# A minibinder against a Cystobacterineae response regulator

Target, a response regulator from Cystobacterineae: MPGRSGGLGFAWGAMSCGTDPRGTGGNGDLLSAAGPHSDAQNPPGVDPEGYRVLIVEDNPHIIEMYAYVLKKLASGDLAGKVPLEVHFAPDGHHALTLLRERRFSLVMTDLYMPVMDGFALVERIRAEESLRNIPIIAISAGGKEAQDRAMQLGVDIYLRKPVRFVEVLETVKQLLRIGK

Starting binder: SLSDLLDEDEREFFEHQPDVVRERKAALRTGKGLTEKKIRQIHETLEAIDVAMEEYPKAAREAYKKVRAQ

The two are predicted to dock like this:
């Protein structure tokens, strides 16, 4: 188990009193003009209710690395003002259980895992109406054939392992629409 | 990069990676209790650390390269 992110999810950032809806330029008053960001407002391009990310990966050290990257996102681009919850599942079966219990903003999944692999997980997510629109990043050691199959099943972005931290961060921001 | 500045969490994370590399390489050498899955995870971990250390300040990378070469 990674030292900071065991088998349970955890959250970084403060619970904010954000009142601004997503899609208005990050907060309610800033869509049309470059007004200064205040302590009471969310950063531009940020969901005021925060984010919940599911990482589906069975290698504890890789989990620790992704947790580190997401901690940097929470303290940096989210400015610590919007909650970022990170949850972990070791396979597709546990991942589906979590996905059905609460809303997730993003799934980051390996494709080759025991029990239920990432291909089957993607298929199941895309088949369930309540889940089918969740952005999915596949991060996997597989080559072109695996990438083509994952994209055909509905993965939004495929990253080949090993990934750079900057690649993970940029891709997460893209799919969560942080900073536009 | 993600790690242009060294704060406490950043320093702790990156300074721990050489220990992980030593442990994983020792496990491969002894071979005890290694399933095919664990061997795959070790190689995956070593590759991931190599890439992550490229984003770490140069001084720390030199110490890491010595451990990796062993």
């Amino acid at each position: 188990m990674p030292g900071r992110s065991g088998g349970l999810g955890f959250a970084w950032g403060a619970m904010s009193c954000g009142t601004d809806p997503r899609g208005t330029g990050g907060n309610g008053d800033l869509l049309s003009a470059a007004g200064p960001h205040s302590d009471a407002q969310n950063p531009p391009g940020v969901d005021p209710e925060g984010y919940r990310v599911l990482i589906v990966e069975d290698n504890p050290h890789i989990i620790e690395m992704y947790a580190y990257v997401l901690k940097k996102l929470a303290s940096g681009d989210l400015a610590g003002k919007v909650p970022l919850e990170v949850h972990f599942a070791p396979d597709g079966h546990h991942a589906l259980t979590l996905l059905r219990e609460r809303r997730f903003s993003l799934v980051m999944t390996d494709l080759y895992m025991p029990v239920m692999d990432g291909f089957a997980l993607v298929e199941r997510i895309r088949a369930e109406e309540s889940l089918r629109n969740i952005p999915i990043i596949a991060i996997s050691a597989g080559g072109k054939e695996a990438q083509d199959r994952a994209m055909q099943l509905g993965v939004d972005i495929y990253l080949r392992k090993p990934v750079r931290f900057v690649e993970v961060l940029e891709t997460v921001k893209q799919l969560l629409r942080i900073g536009k | 990069s993600l790690s242009d500045l060294l704060d406490e969490d950043e320093r702790e994370f990156f300074e721990h990676q050489p220990d992980v590399v030593r442990e994983r390489k020792a496990a491969l050498r002894t071979g005890k209790g290694l399933t095919e899955k664990k061997i795959r995870q070790i190689h995956e971990t070593l590759e991931a650390i190599d890439v992550a250390m490229e984003e770490y300040p140069k001084a720390a990378r030199e110490a890491y390269k010595k451990v990796r070469a062993q």

All structures and shifts in binding described here came from computation, not experiment.

## The aromatic patch and the flanking contacts

The first candidate changed the binder's F to D at position 14 and I to Q at position 49. It ranked far worse than the starting design. F14 had rested against target Y68 and F165, and I49 against target H61. No reliable complex emerged, plausibly because polar side chains suited these ring surfaces poorly.

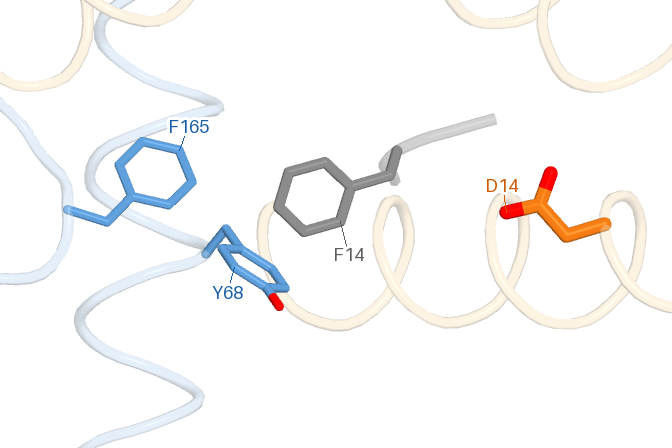
F to D at position 14 beside target Y68 and F165, with the old side chain gray, the new one orange and target residues blue. These views use one predicted model apiece and draw its polar contacts as dashes; the discussion ignores those that don't recur across predictions.

With E to A at position 12, T to D at 45 and E to D at 55, the binder ranked worse than the start. Position 12 made no lasting contact, D45 kept threonine's partners, and D55 traded packing against target F165 for contacts with R164 and V166. The binder shifted, however, and its Q41 lost a backbone hydrogen bond to target N59 while its E44 stopped packing against target K161.

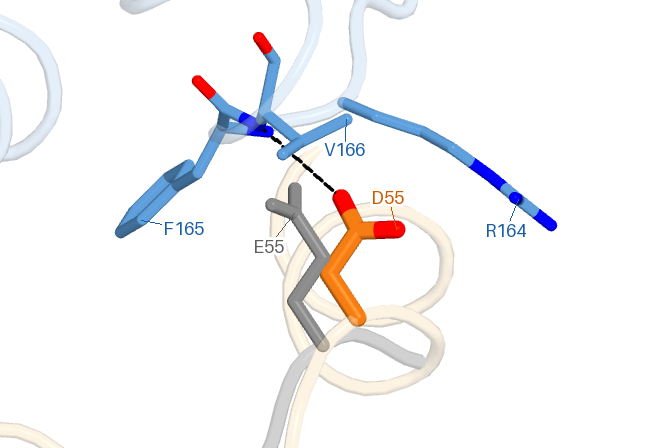
E to D at position 55, with target R164, F165 and V166.

Changing L to M at position 2, A to G at 48 and E to H at 55 made binding far less likely, by the model. L2 had touched target F165 and L169, A48 had met M65, and E55 had hydrogen-bonded to the F165 and V166 backbone. The candidate could not be placed reliably. Glycine may have loosened the helix, and histidine may have been a poor substitute for a backbone-binding carboxylate.

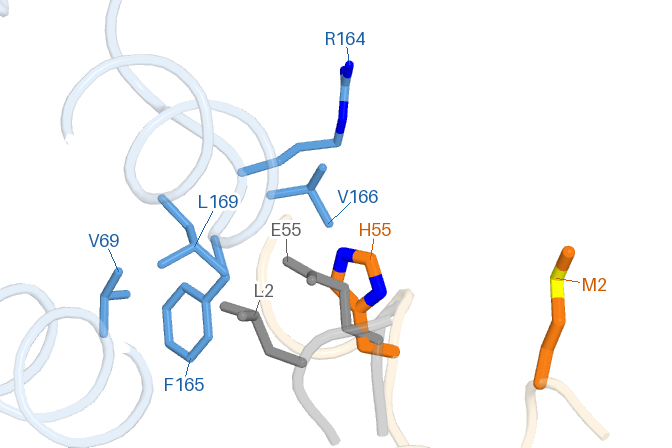
E to H at position 55 and L to M at 2, near target R164, F165, V166 and L169.

A candidate with F to S at position 13, R to K at 40 and E to S at 44 was expected to be a far weaker binder. F13 had lain against target M65, Y68 and F165, while R40 and E44 had formed salt bridges with target D58 and K161, respectively. No dependable arrangement was found, perhaps because the serines were too small to reach those partners.

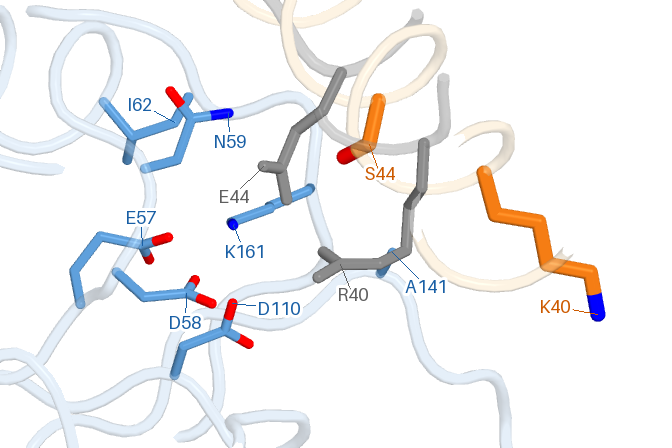
E to S at position 44 and R to K at 40, near target D58, N59, I62 and K161.

Next came L to V at position 2, E to A at 12 and F to Y at 14. This candidate ranked better and became the best design so far, with all three changes carried forward. Neither V2 nor A12 held a steady contact, and Y14 stayed against target Y68 but left F165. The contacts did not explain the gain.

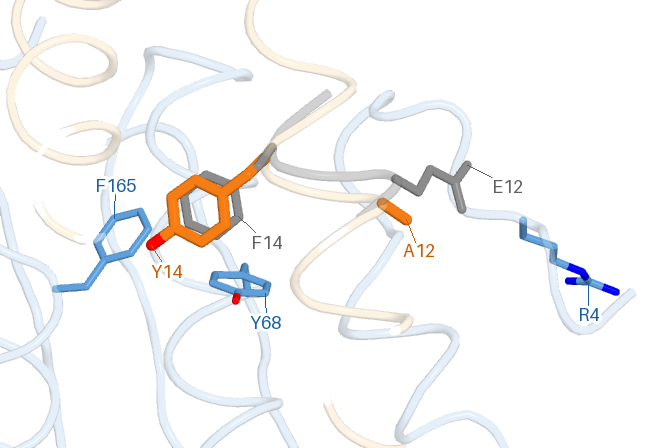
F to Y at position 14 and E to A at 12, with target R4, Y68 and F165.

## Around target N59 and H61

On that background, D to E at position 19, Q to F at 41 and V to A at 51 ranked far worse. Q41 had hydrogen-bonded to target D58 and N59, and V51 had leaned on target P162 and R164. The binder moved, and none of the new residues held a contact. A rigid ring may have fitted poorly beside the target loop, or alanine may have left a gap.

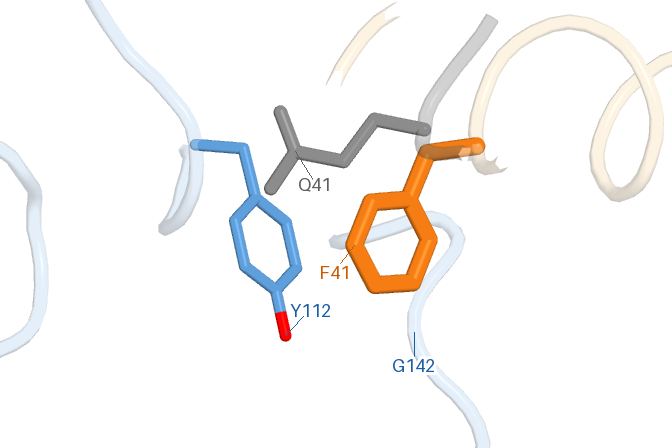
Q to F at position 41, with target Y112 and G142.

The model made binding far less likely after Q to N at position 17 and T to S at 45. Binder residue 17 lost its hydrogen bond to target H61, and residue 45 its bond to target N59. The binder also slid, breaking the salt bridge from its K37 to target D58. Similar polarity apparently could not make up for altered reach and shape.

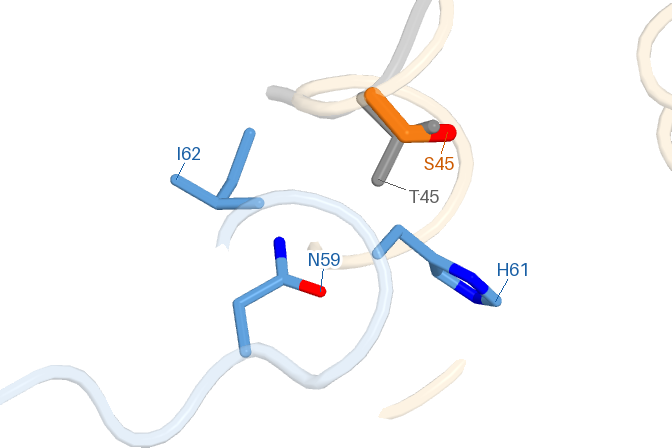
T to S at position 45, with target N59, H61 and I62.

Combining E to D at position 10, T to Y at 45 and E to A at 47 gave a candidate that ranked worse. D10 engaged target Y68 and K72, and Y45 reached target M65. But Y45 lacked the hydrogen bond to target N59, A47 only grazed P162, and the binder shifted, costs that may have outweighed the gains.

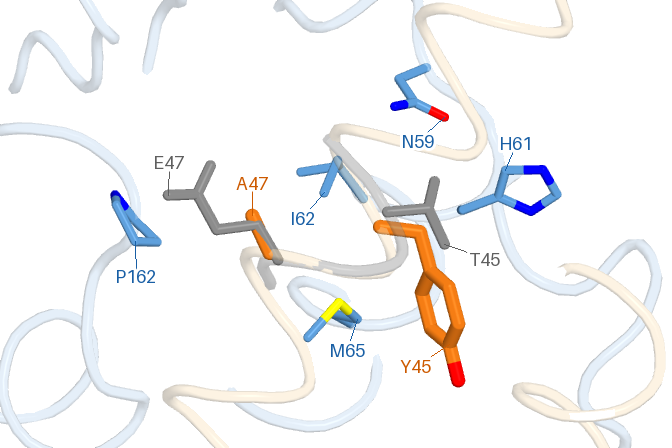
T to Y at position 45 and E to A at 47, near target N59, H61, M65 and P162.

A far weaker binder was expected from D to E at position 9, V to F at 20 and T to E at 45. E9 kept the salt bridge to target K71, and F20 stayed against H61. E45 still touched target N59 but no longer hydrogen-bonded to it, possibly because it was too long. Binder E54 also lost its salt bridge to target R164.

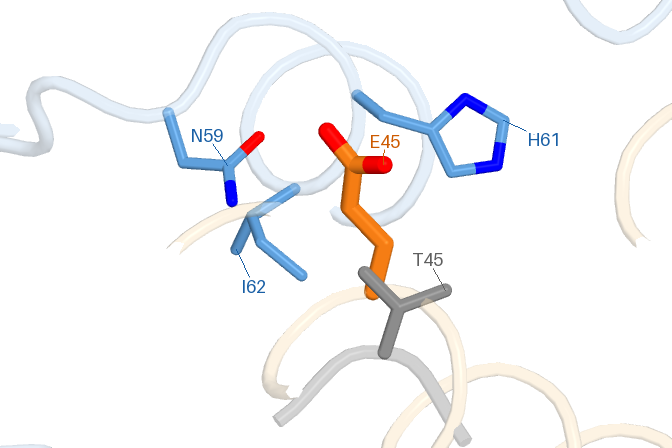
T to E at position 45, with target N59, H61 and I62.

The candidate carrying Q to I at position 17, K to L at 25 and K to E at 38 ranked far worse. Isoleucine could not replace glutamine's hydrogen bond to target H61, and the binder settled differently. Positions 25 and 38 had no lasting target contact before or after, though their altered charge could have mattered indirectly.

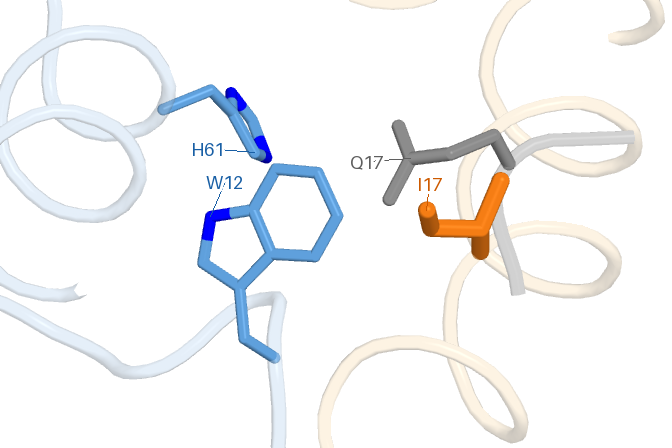
Q to I at position 17, with target W12 and H61.

## Target M65 and the stretch from P162 to V166

After F to V at position 13, A to S at 48 and V to I at 51, the design was far less likely to bind, by the model. S48 and I51 kept their predecessors' partners, whereas V13 retained target Y68 but lost M65 and F165. The missing ring seemed the likeliest cause, though it was not tested alone.

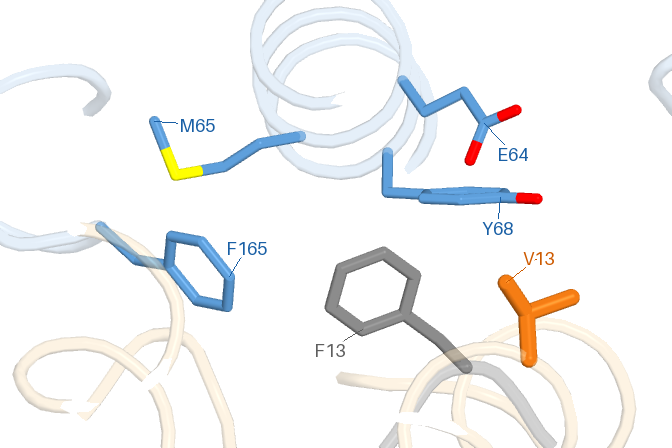
F to V at position 13, with target M65, Y68 and F165.

Pairing T to D at position 45 with E to D at 55 ranked worse than the best design so far. D45 still met target N59 and H61. D55 formed a salt bridge with target R164 but gave up the hydrogen bonds to the F165 and V166 backbone. Those bonds had survived when this pair appeared earlier, so their loss could not explain both setbacks.

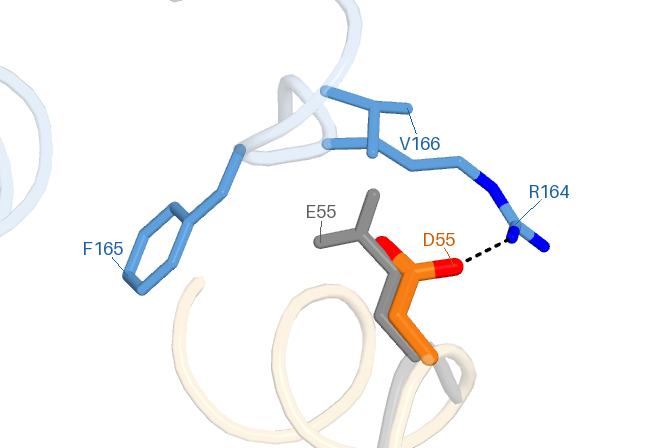
E to D at position 55, with target R164, F165 and V166.

T to D at position 45 with V to A at 51 was expected to give a weaker binder. A51 merely brushed target P162, V163 and R164, and binder E54 lost its salt bridge to R164. D45 again kept its contacts, but its charge may have been unwelcome near the target's acidic E57 and D58.

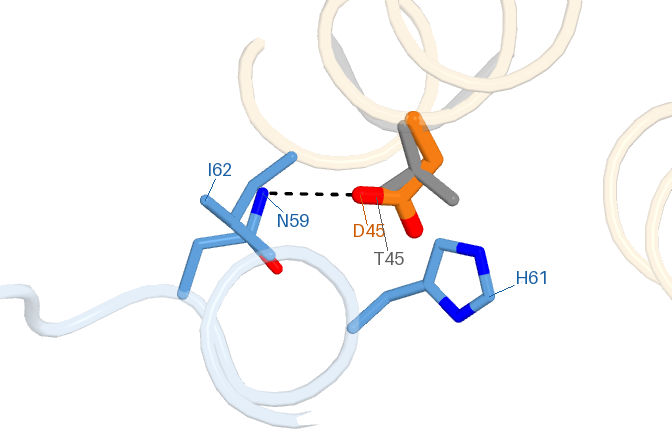
T to D at position 45, with target N59, H61 and I62.

Another candidate changed F to Y at position 13, A to F at 48 and E to L at 55, and ranked far worse. Y13 kept the same partners, and F48 reached beyond target M65 to I62 and K161 through V163. Yet L55 made no backbone hydrogen bonds, and the displaced binder lost links to target K71 and H61. The bulky F48 may have wedged the surfaces out of alignment.

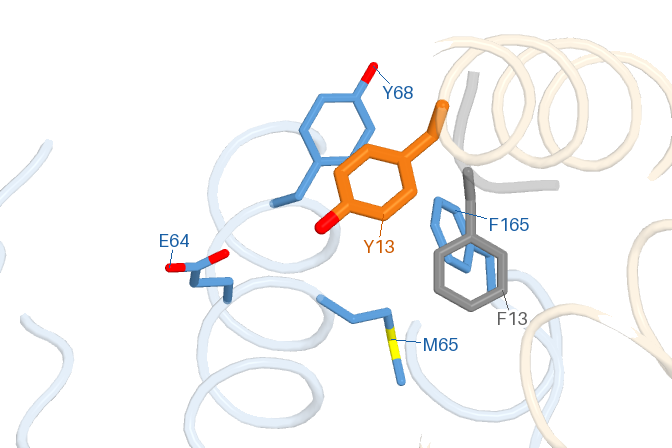
F to Y at position 13, with target M65, Y68 and F165.

## The rim at target H61, V166 and D58

Binding became far less likely, by the model, with V to G at position 20 and E to D at 55. V20 had covered target H61, and E55 had held the F165 and V166 backbone. No trustworthy complex was obtained. Since other D55 candidates had docked, suspicion fell on glycine, which removes packing and tends to destabilize helices.

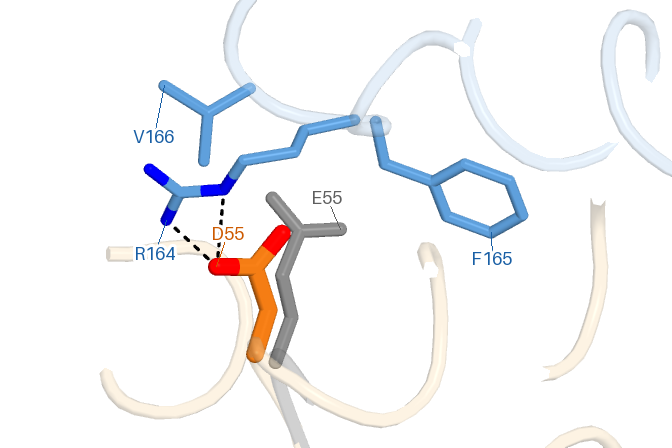
E to D at position 55, with target R164, F165 and V166.

Changing Q to M at position 41 and Y to F at 56 produced a candidate that ranked better, and both changes were kept. M41 gave up the hydrogen bond to target D58 but lay against D58 and N59, keeping its backbone bond to N59. F56, at a position previously without steady contact, just grazed target Y68. Flexible methionine may have fitted the loop well enough to offset lost contacts from binder Y14 and E54, though neither change was isolated.

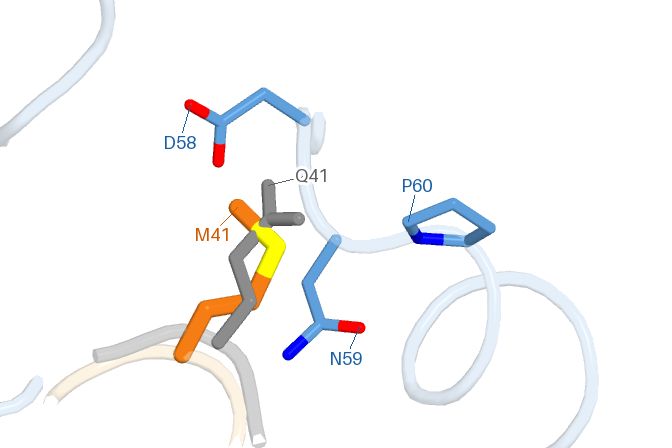
Q to M at position 41, with target D58, N59 and P60.

## The whole interface

The best design overall: SVSDLLDEDERAFYEHQPDVVRERKAALRTGKGLTEKKIRMIHETLEAIDVAMEEFPKAAREAYKKVRAQ

It carried L to V at position 2, E to A at 12, F to Y at 14, Q to M at 41 and Y to F at 56. It ranked far better than the start, and its interface was predicted with confidence.

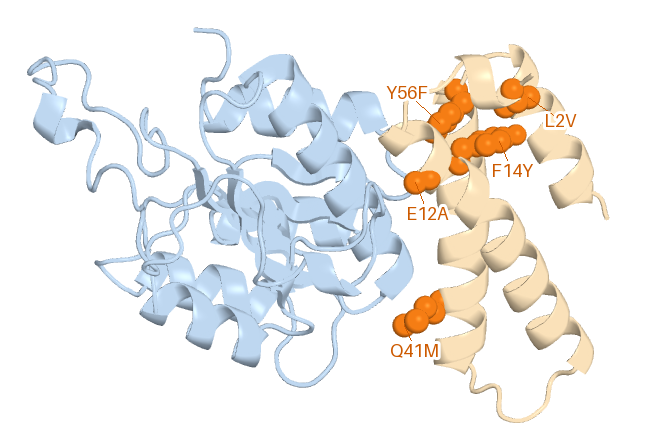
The final complex, with the target pale blue, the binder pale orange and side chains that differ from the start as orange spheres.

Because changes always came in groups, the preferences at single positions remained inferences. The predictions favored an aromatic ring at binder position 13, spanning target M65, Y68 and F165. Around it they favored compact nonpolar residues: alanine at 48 against target M65, valine at 20 against H61, and valine at 51 against P162 and R164.

Among polar residues, they favored threonine at 45 for target N59 and H61, glutamate at 44 for N59 and K161, and glutamate at 55 for the F165 and V166 backbone. Methionine at 41 suited the target's D58 and N59 loop. Glutamine stayed at 17, although it was not among the final contacts.

The predictions disfavored candidates with glycine at these helical contacts, a small residue at 13, aspartate at 14, phenylalanine at 41 or 48, or any replacement tried at 45 or 55. New contacts did not rescue candidates that shifted out of place.